# Designing a minibinder for a Chloroflexota response regulator

The target is a response regulator, or possibly one domain of it, from a Chloroflexota bacterium.

Target sequence: MTTLLYVEDHPPARLLMQAIIAELTDCELITAESGAAARALLTQHTPDLYIIDLDLPDTDGLALAAALTQTHAAPVILVSAYAEAIQTDQFTHSDYVYLAKPLDPDDVAAAVRRALARH

The starting binder is a helical protein of 92 residues: MKDKEKKAEFFFDKLKEFLKFIEEFNKENGPYKYKKKKKEKKEFISNMRLLLKLIRRFKEKANKEYDKQILERFEKLEKEFEEVLQEFEKKQ

Predicted complex (target, then binder):
Amino acid sequence: MTTLLYVEDHPPARLLMQAIIAELTDCELITAESGAAARALLTQHTPDLYIIDLDLPDTDGLALAAALTQTHAAPVILVSAYAEAIQTDQFTHSDYVYLAKPLDPDDVAAAVRRALARH
Amino acid sequence: MKDKEKKAEFFFDKLKEFLKFIEEFNKENGPYKYKKKKKEKKEFISNMRLLLKLIRRFKEKANKEYDKQILERFEKLEKEFEEVLQEFEKKQ
């Protein structure tokens, strides 16, 4: 069973992702409301894929991605509310998949499949 | 027993949780007190439209794969989402 970790502080956004993953994939989704919660979950879970919102209340989403992958290596999808969150350096690093809000369900499912297929 | 039925039930439960969250958000002293409620209202509307898209996709698929009872539950939920979305947009 493939397990995804979604880090997002906004409760309705977490519920939307849960609905998308349940309907369009065979993956299990665990969610965290903050970077600290995400790090705590890694003591009990080994996600196969991280989905990380760039705007978190306690940390930078890019910094969190680096920290989580150092603890347990897995592919990363970054989520942003605006195209402006896309930095030139982010695009020159092809290791991450990128999604823009609002999260279209088909785009999410395709990004998940693409990220898992690379590793 | 069926993996498809378990997924449908989980999907249904998440949609109901979303509606309950919206009802609580509309209360002046609900459990969710966000600093920028008007910005979050726009995000809720967008998310509701996306969830309606998922419900309609499920119904289209369900005509061939699920029993009538499951389909009727989602038809009721779809209508509830549409009514809440209409009310939510009218208040602004």

The target's site is a largely nonpolar surface running from Pro11 and Pro12 through Leu15, Leu16 and Ala19 to Leu24 and Pro105, bordered by the acidic Glu23, Asp26, Asp104 and Asp106. The binder meets it with helices 1 and 3.

All structures and binding effects here are computed predictions, not laboratory measurements. Each variant is made from, and compared with, the incumbent: the best design so far.

## Helix 3 and the target's loops

The binder's Glu43 forms a salt bridge with the target's Lys101. What is the predicted binding outcome of E43D?

Result: A large reduction. No reliable bound arrangement emerges, so there are no new contacts to explain why a slightly shorter acid costs so much.

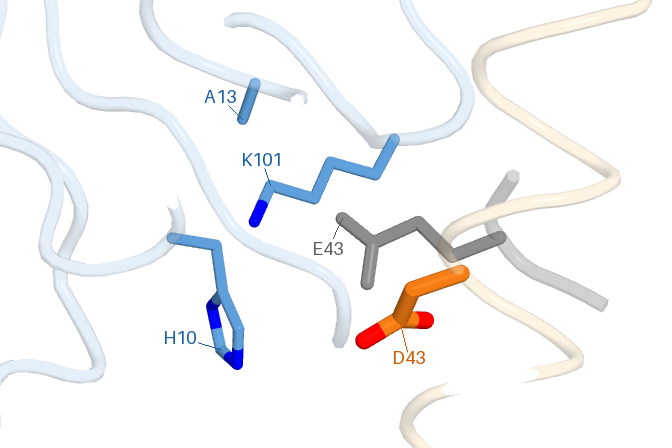
E43D with target His10, Ala13 and Lys101, showing the old side chain in gray, the new in orange and target residues in blue. These views use one predicted model apiece and draw its polar contacts as dashes; a bond that most other predictions lack is treated as absent in the text.

The binder's Leu50 rests against target Leu16, Pro102, Leu103 and Pro105. Would L50A be a step backward?

Result: No, a predicted step forward, and it becomes the incumbent. Ala50 keeps Leu16 and Pro105, while helix 1 gains contacts with target Leu15 and Gln18. The smaller side chain may let the binder settle differently, even though binder Glu43 loses its salt bridge.

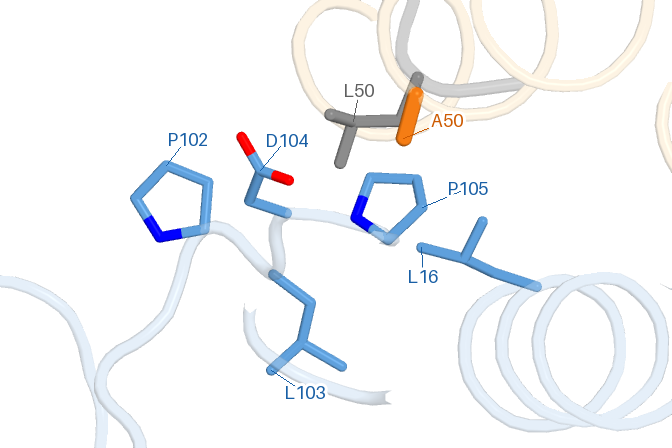
L50A with target Leu16, Pro102, Leu103 and Pro105.

## Across helices 1 and 3

Binder Lys7 hydrogen-bonds to the backbone of target Ala22 and Thr25 and pairs with Asp26. Binder Phe21 covers target Pro11, Pro12 and Leu15, while its neighbor Ile22 has no steady target contact. Binder Arg57 meets target Leu24 and Asp106. Is the K7R, F21L, I22G, R57K variant predicted to bind more strongly?

Result: Yes, it appears to, and all four mutations carry forward. Leu21 and Lys57 keep their predecessors' partners, while Arg7 holds only the Ala22 hydrogen bond in this model. These contacts do not explain the gain, and no single mutation can be credited.

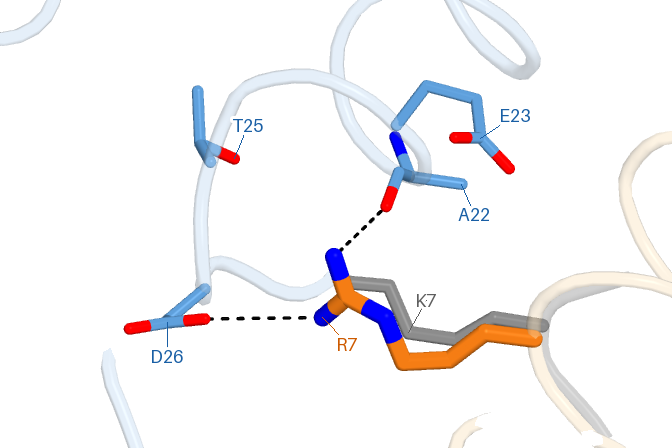
K7R with target Ala22, Glu23, Thr25 and Asp26.

Asn47, on binder helix 3, touches target Leu16. Is the N47L variant a stronger or weaker binder than the incumbent?

Result: Weaker, by prediction. Leu47 keeps Leu16 and also reaches target Pro12 and Ala13, so added nonpolar contact need not help. Leucine may crowd a spot that suits the smaller, polar asparagine.

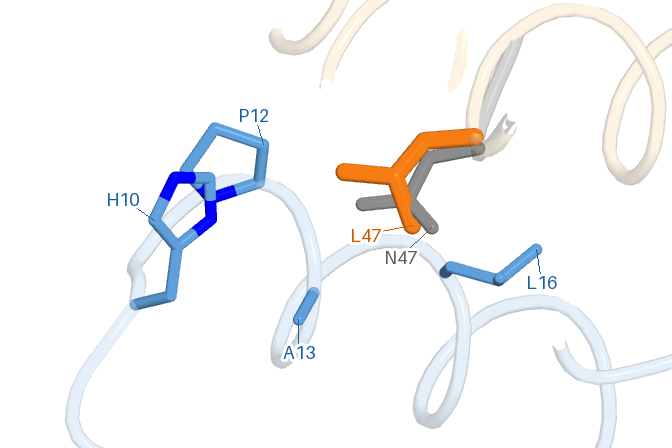
N47L with target His10, Pro12, Ala13 and Leu16.

Binder Asn47 touches target Leu16, and binder Phe58 lies against target Glu23. The binder's Asn63 and Glu87 have no steady target partners. Up, down or flat: how does combining N47L, F58I, N63K and E87G affect predicted binding?

Result: Sharply down. Leu47 again adds Pro12 and Ala13, and Ile58 keeps Glu23, but helix 1 loses contacts with target Leu15, Gln18 and Ala22. Together the mutations may shift how the binder sits.

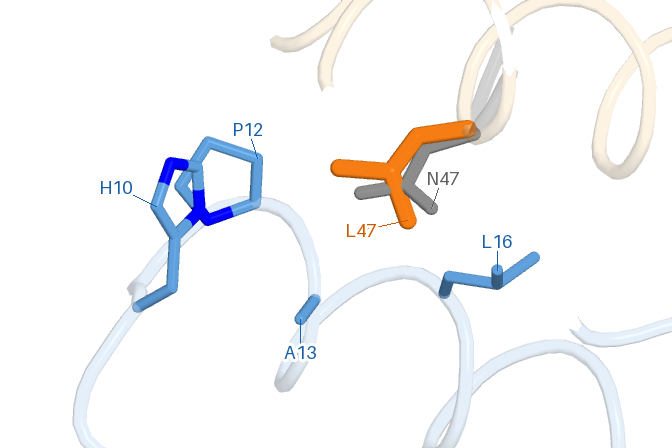
N47L beside target Pro12, Ala13 and Leu16.

The binder's Met1 has no steady target contact, while its Glu17 touches target Leu15, its Asn47 touches Leu16, and its Lys57 meets Leu24 and Asp106. What is the computed binding outcome of M1S, E17Q, N47L and K57R together?

Result: A large reduction. Gln17 and Arg57 keep the same partners, Leu47 spreads as before, and binder Phe11 loses target Glu23. N47L probably contributes, though the other mutations' shares cannot be separated.

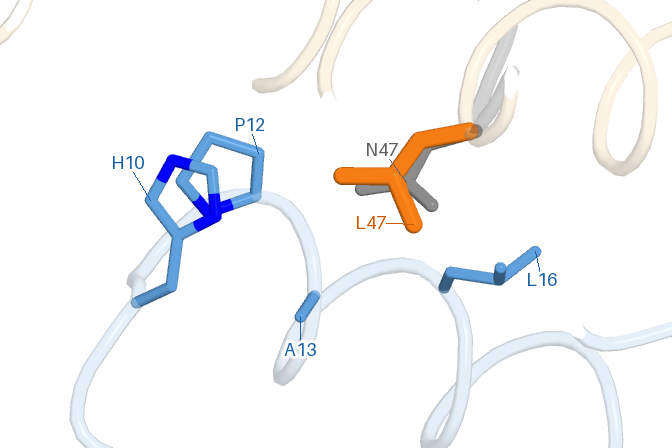
N47L near target His10, Pro12, Ala13 and Leu16.

## Around the target's Ala19 and Glu23

Phe11, on binder helix 1, lies across target Ala19 and Glu23. Would F11A be a step backward?

Result: Yes, predicted binding worsens greatly. Ala11 touches Glu23 but not Ala19, and binder Lys53 loses a salt bridge to target Asp106, although binder Arg7 gains contacts. The ring probably fills space that a methyl group cannot.

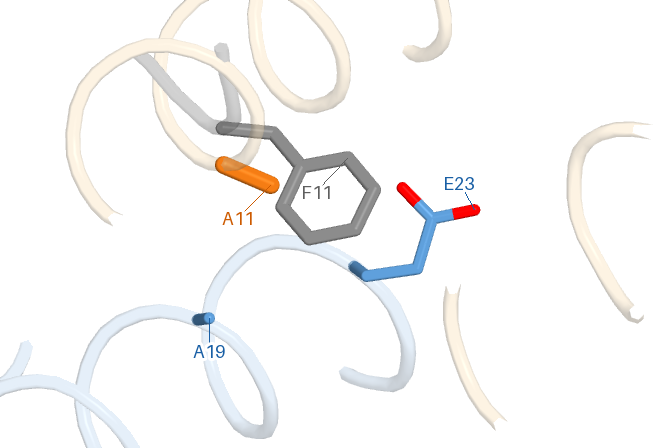
F11A with target Ala19 and Glu23.

Phe58, on binder helix 3, also leans on target Glu23. Is the F58I variant predicted to bind more strongly?

Result: No, it appears to bind much more weakly. Ile58 still touches Glu23, but the distant binder Leu21 loses target Pro11. A flat ring may brace the interface better than a branched side chain.

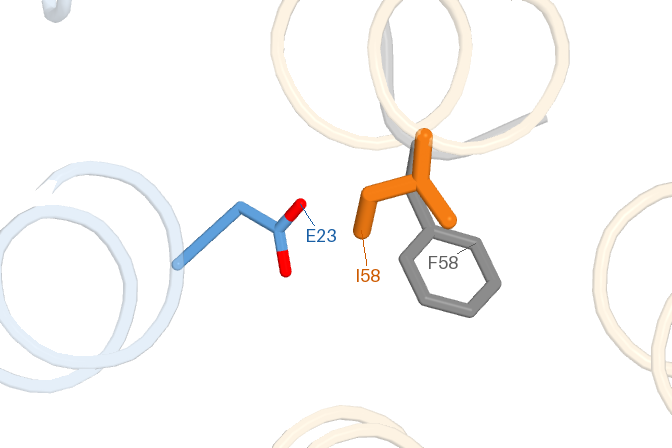
F58I with target Glu23.

Binder Arg7 and Lys14 hydrogen-bond to target Ala22 and Gln18, respectively. Binder Phe44 covers target Pro12, and binder Leu54 nestles among target Ala19, Ile20, Glu23, Leu24 and Pro105. Is the R7K, K14R, F44K, L54F variant stronger or weaker than the incumbent?

Result: Far weaker in the prediction, which cannot place the binder with confidence. Phe54 may overfill its pocket and Lys44 may bring charge to a nonpolar contact, but neither is tested alone.

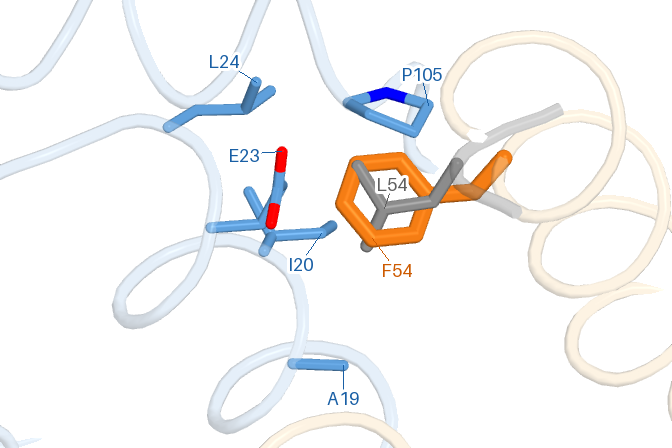
L54F with target Ala19, Ile20, Glu23, Leu24 and Pro105.

## Helix 1 and the periphery

Lys91, in the binder's tail, makes no lasting contact with the target. Up, down or flat: how does K91R affect predicted binding?

Result: Flat, so the incumbent stays. Arg91 keeps the charge and also lacks a target partner, which likely explains the similarity.

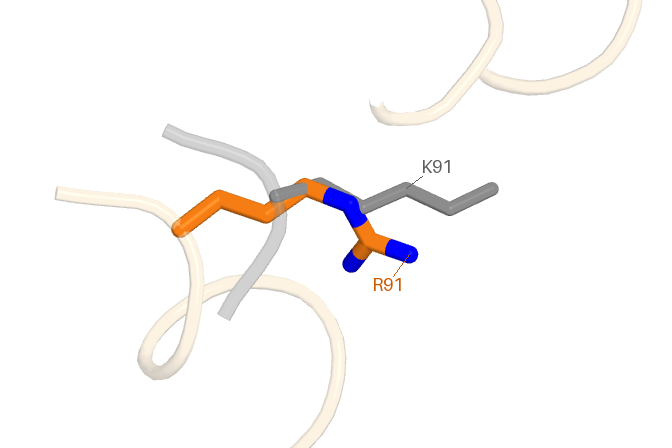
K91R, with no target residue close enough to draw.

Binder Phe11 spans target Ala19 and Glu23. What is the modelled binding outcome of F11Y?

Result: A reduction. Tyr11 keeps both partners and binder Arg7 gains contacts, but binder Ala50 and Leu54 lose target Leu16 and Ala19, respectively. Accommodating the added hydroxyl may nudge helix 3 out of place.

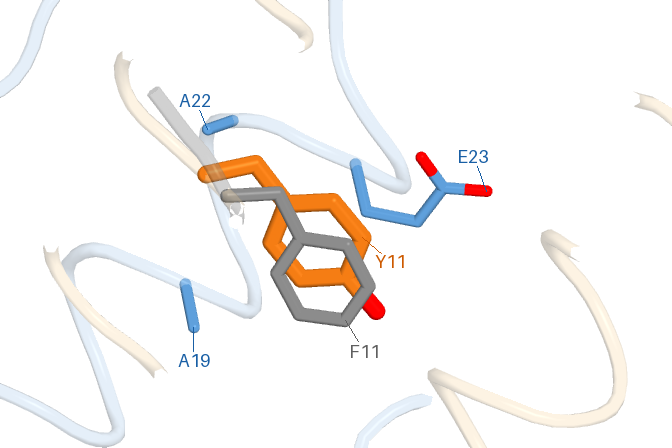
F11Y with target Ala19, Ala22 and Glu23.

The binder's Phe10 touches target Gln18 and Ala22, its Phe11 touches Ala19 and Glu23, and its Phe58 touches Glu23. Its Lys39 has no steady target partner. Would F10Y, F11E, K39R and F58W together be a step backward?

Result: Yes, expected binding worsens greatly. Arg39 gains a salt bridge to target Asp55 and Trp58 a hydrogen bond to Glu23, but Tyr10 loses Gln18, and Glu11 puts a negative charge beside Glu23. Repulsion is a plausible cause, though it is not isolated.

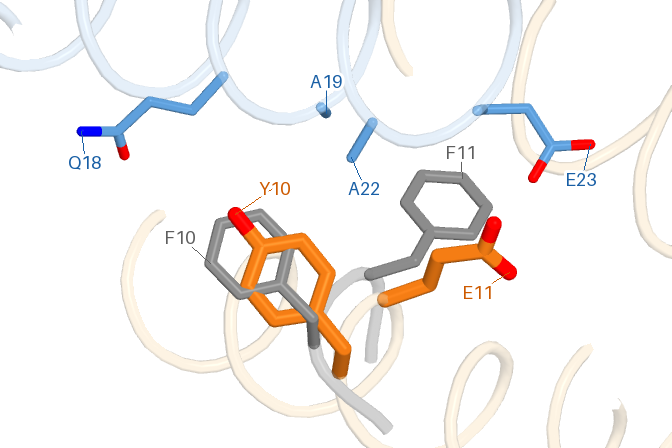
F11E and F10Y with target Gln18, Ala19, Ala22 and Glu23.

Phe74, on binder helix 4, has no consistent contact with the target. Is the F74A variant predicted to bind more strongly?

Result: Yes, it appears to, and it becomes the incumbent. Ala74 has no steady target contact either, so the interface offers no explanation. Altered packing among the binder's own helices is one possibility.

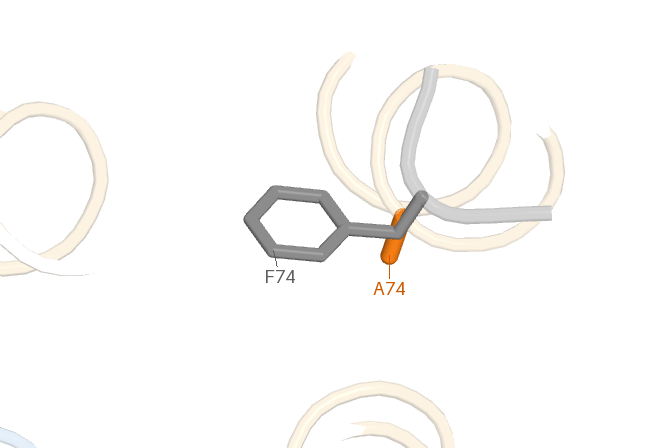
F74A, with no target residue near enough to show.

Phe18, on binder helix 1, sits against target Pro12 and Leu15. Is the F18P variant stronger or weaker than the incumbent?

Result: Much weaker, as modelled. Pro18 keeps only Leu15, and other helix 1 residues lose contacts with target Pro11, Gln18 and Ala19. Proline lacks a backbone hydrogen-bond donor, so it probably distorts the helix besides removing the aromatic ring.

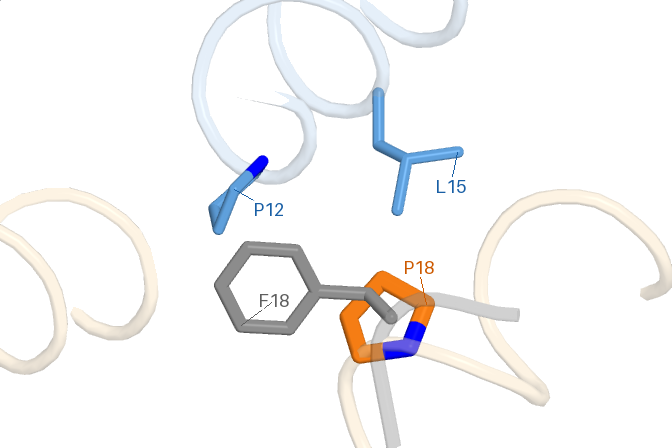
F18P with target Pro12 and Leu15.

Lys35, on binder helix 2, does not steadily engage the target. Up, down or flat: how does K35Q affect computed binding?

Result: Flat, and the mutation is not kept. Gln35 also has no target partner, suggesting that this charge matters little.

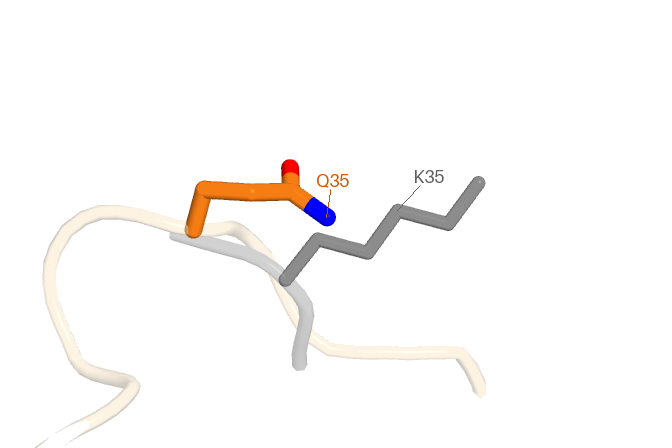
K35Q, with no target residue close enough to appear.

The binder's Phe11 touches target Ala19 and Glu23, its Glu17 touches Leu15, its Leu21 covers Pro11, Pro12 and Leu15, and its Glu43 grazes His10. What is the predicted binding outcome of F11I, E17K, L21Q and E43D together?

Result: A reduction. Ile11 trades Ala19 for Ala22, Lys17 keeps Leu15, Gln21 loses it, and Asp43 has no steady target contact. Poorer nonpolar packing may be responsible, but no one mutation can be blamed.

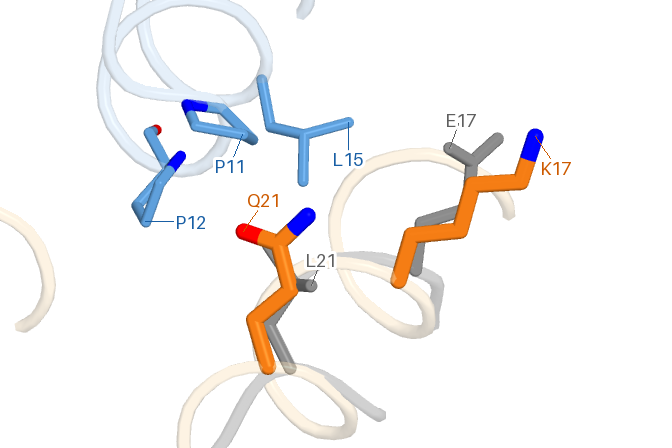
L21Q and E17K with target Pro11, Pro12 and Leu15.

## The whole interface

The best design carries K7R, F21L, I22G, L50A, R57K and F74A. It is predicted to bind far better than the start, with a confidently modelled interface.

Final sequence: MKDKEKRAEFFFDKLKEFLKLGEEFNKENGPYKYKKKKKEKKEFISNMRALLKLIRKFKEKANKEYDKQILERAEKLEKEFEEVLQEFEKKQ

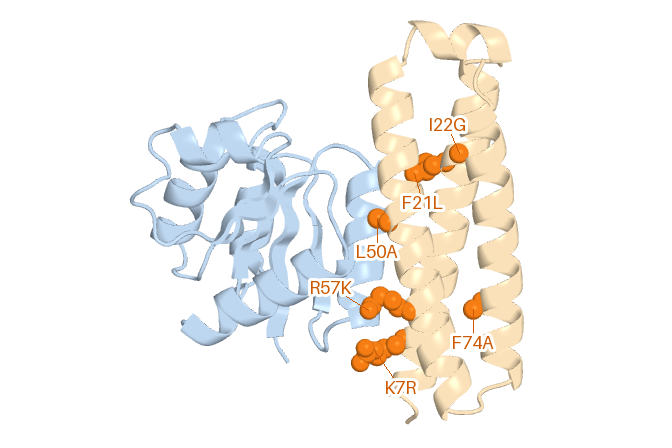
The final complex, with the target in pale blue, the binder in pale orange and side chains that differ from the start as orange spheres.

The predictions favor a nonpolar binder face edged with positive charge. On helix 1, Phe11 covers target Ala19 and Glu23, while binder Phe18 and Leu21 cover target Pro12 and Leu15. On helix 3, Leu54 fills the central pocket and Phe58 lies against target Glu23. Single mutations favor phenylalanine at binder positions 11, 18 and 58 over the replacements tried, asparagine over leucine at 47, and small alanine at 50 and, away from the interface, at 74.

At the final model's rim, binder Arg7, Lys53 and Lys57 pair with target Asp26, Asp104 and Asp106, respectively, though no variant isolates these salt bridges.

The predictions argue against shrinking or hydroxylating binder Phe11, putting proline at 18, or shortening Glu43. Less certainly, because the evidence comes from combined mutations, they also disfavor an acid at 11, a positive charge at 44 and extra bulk at 54.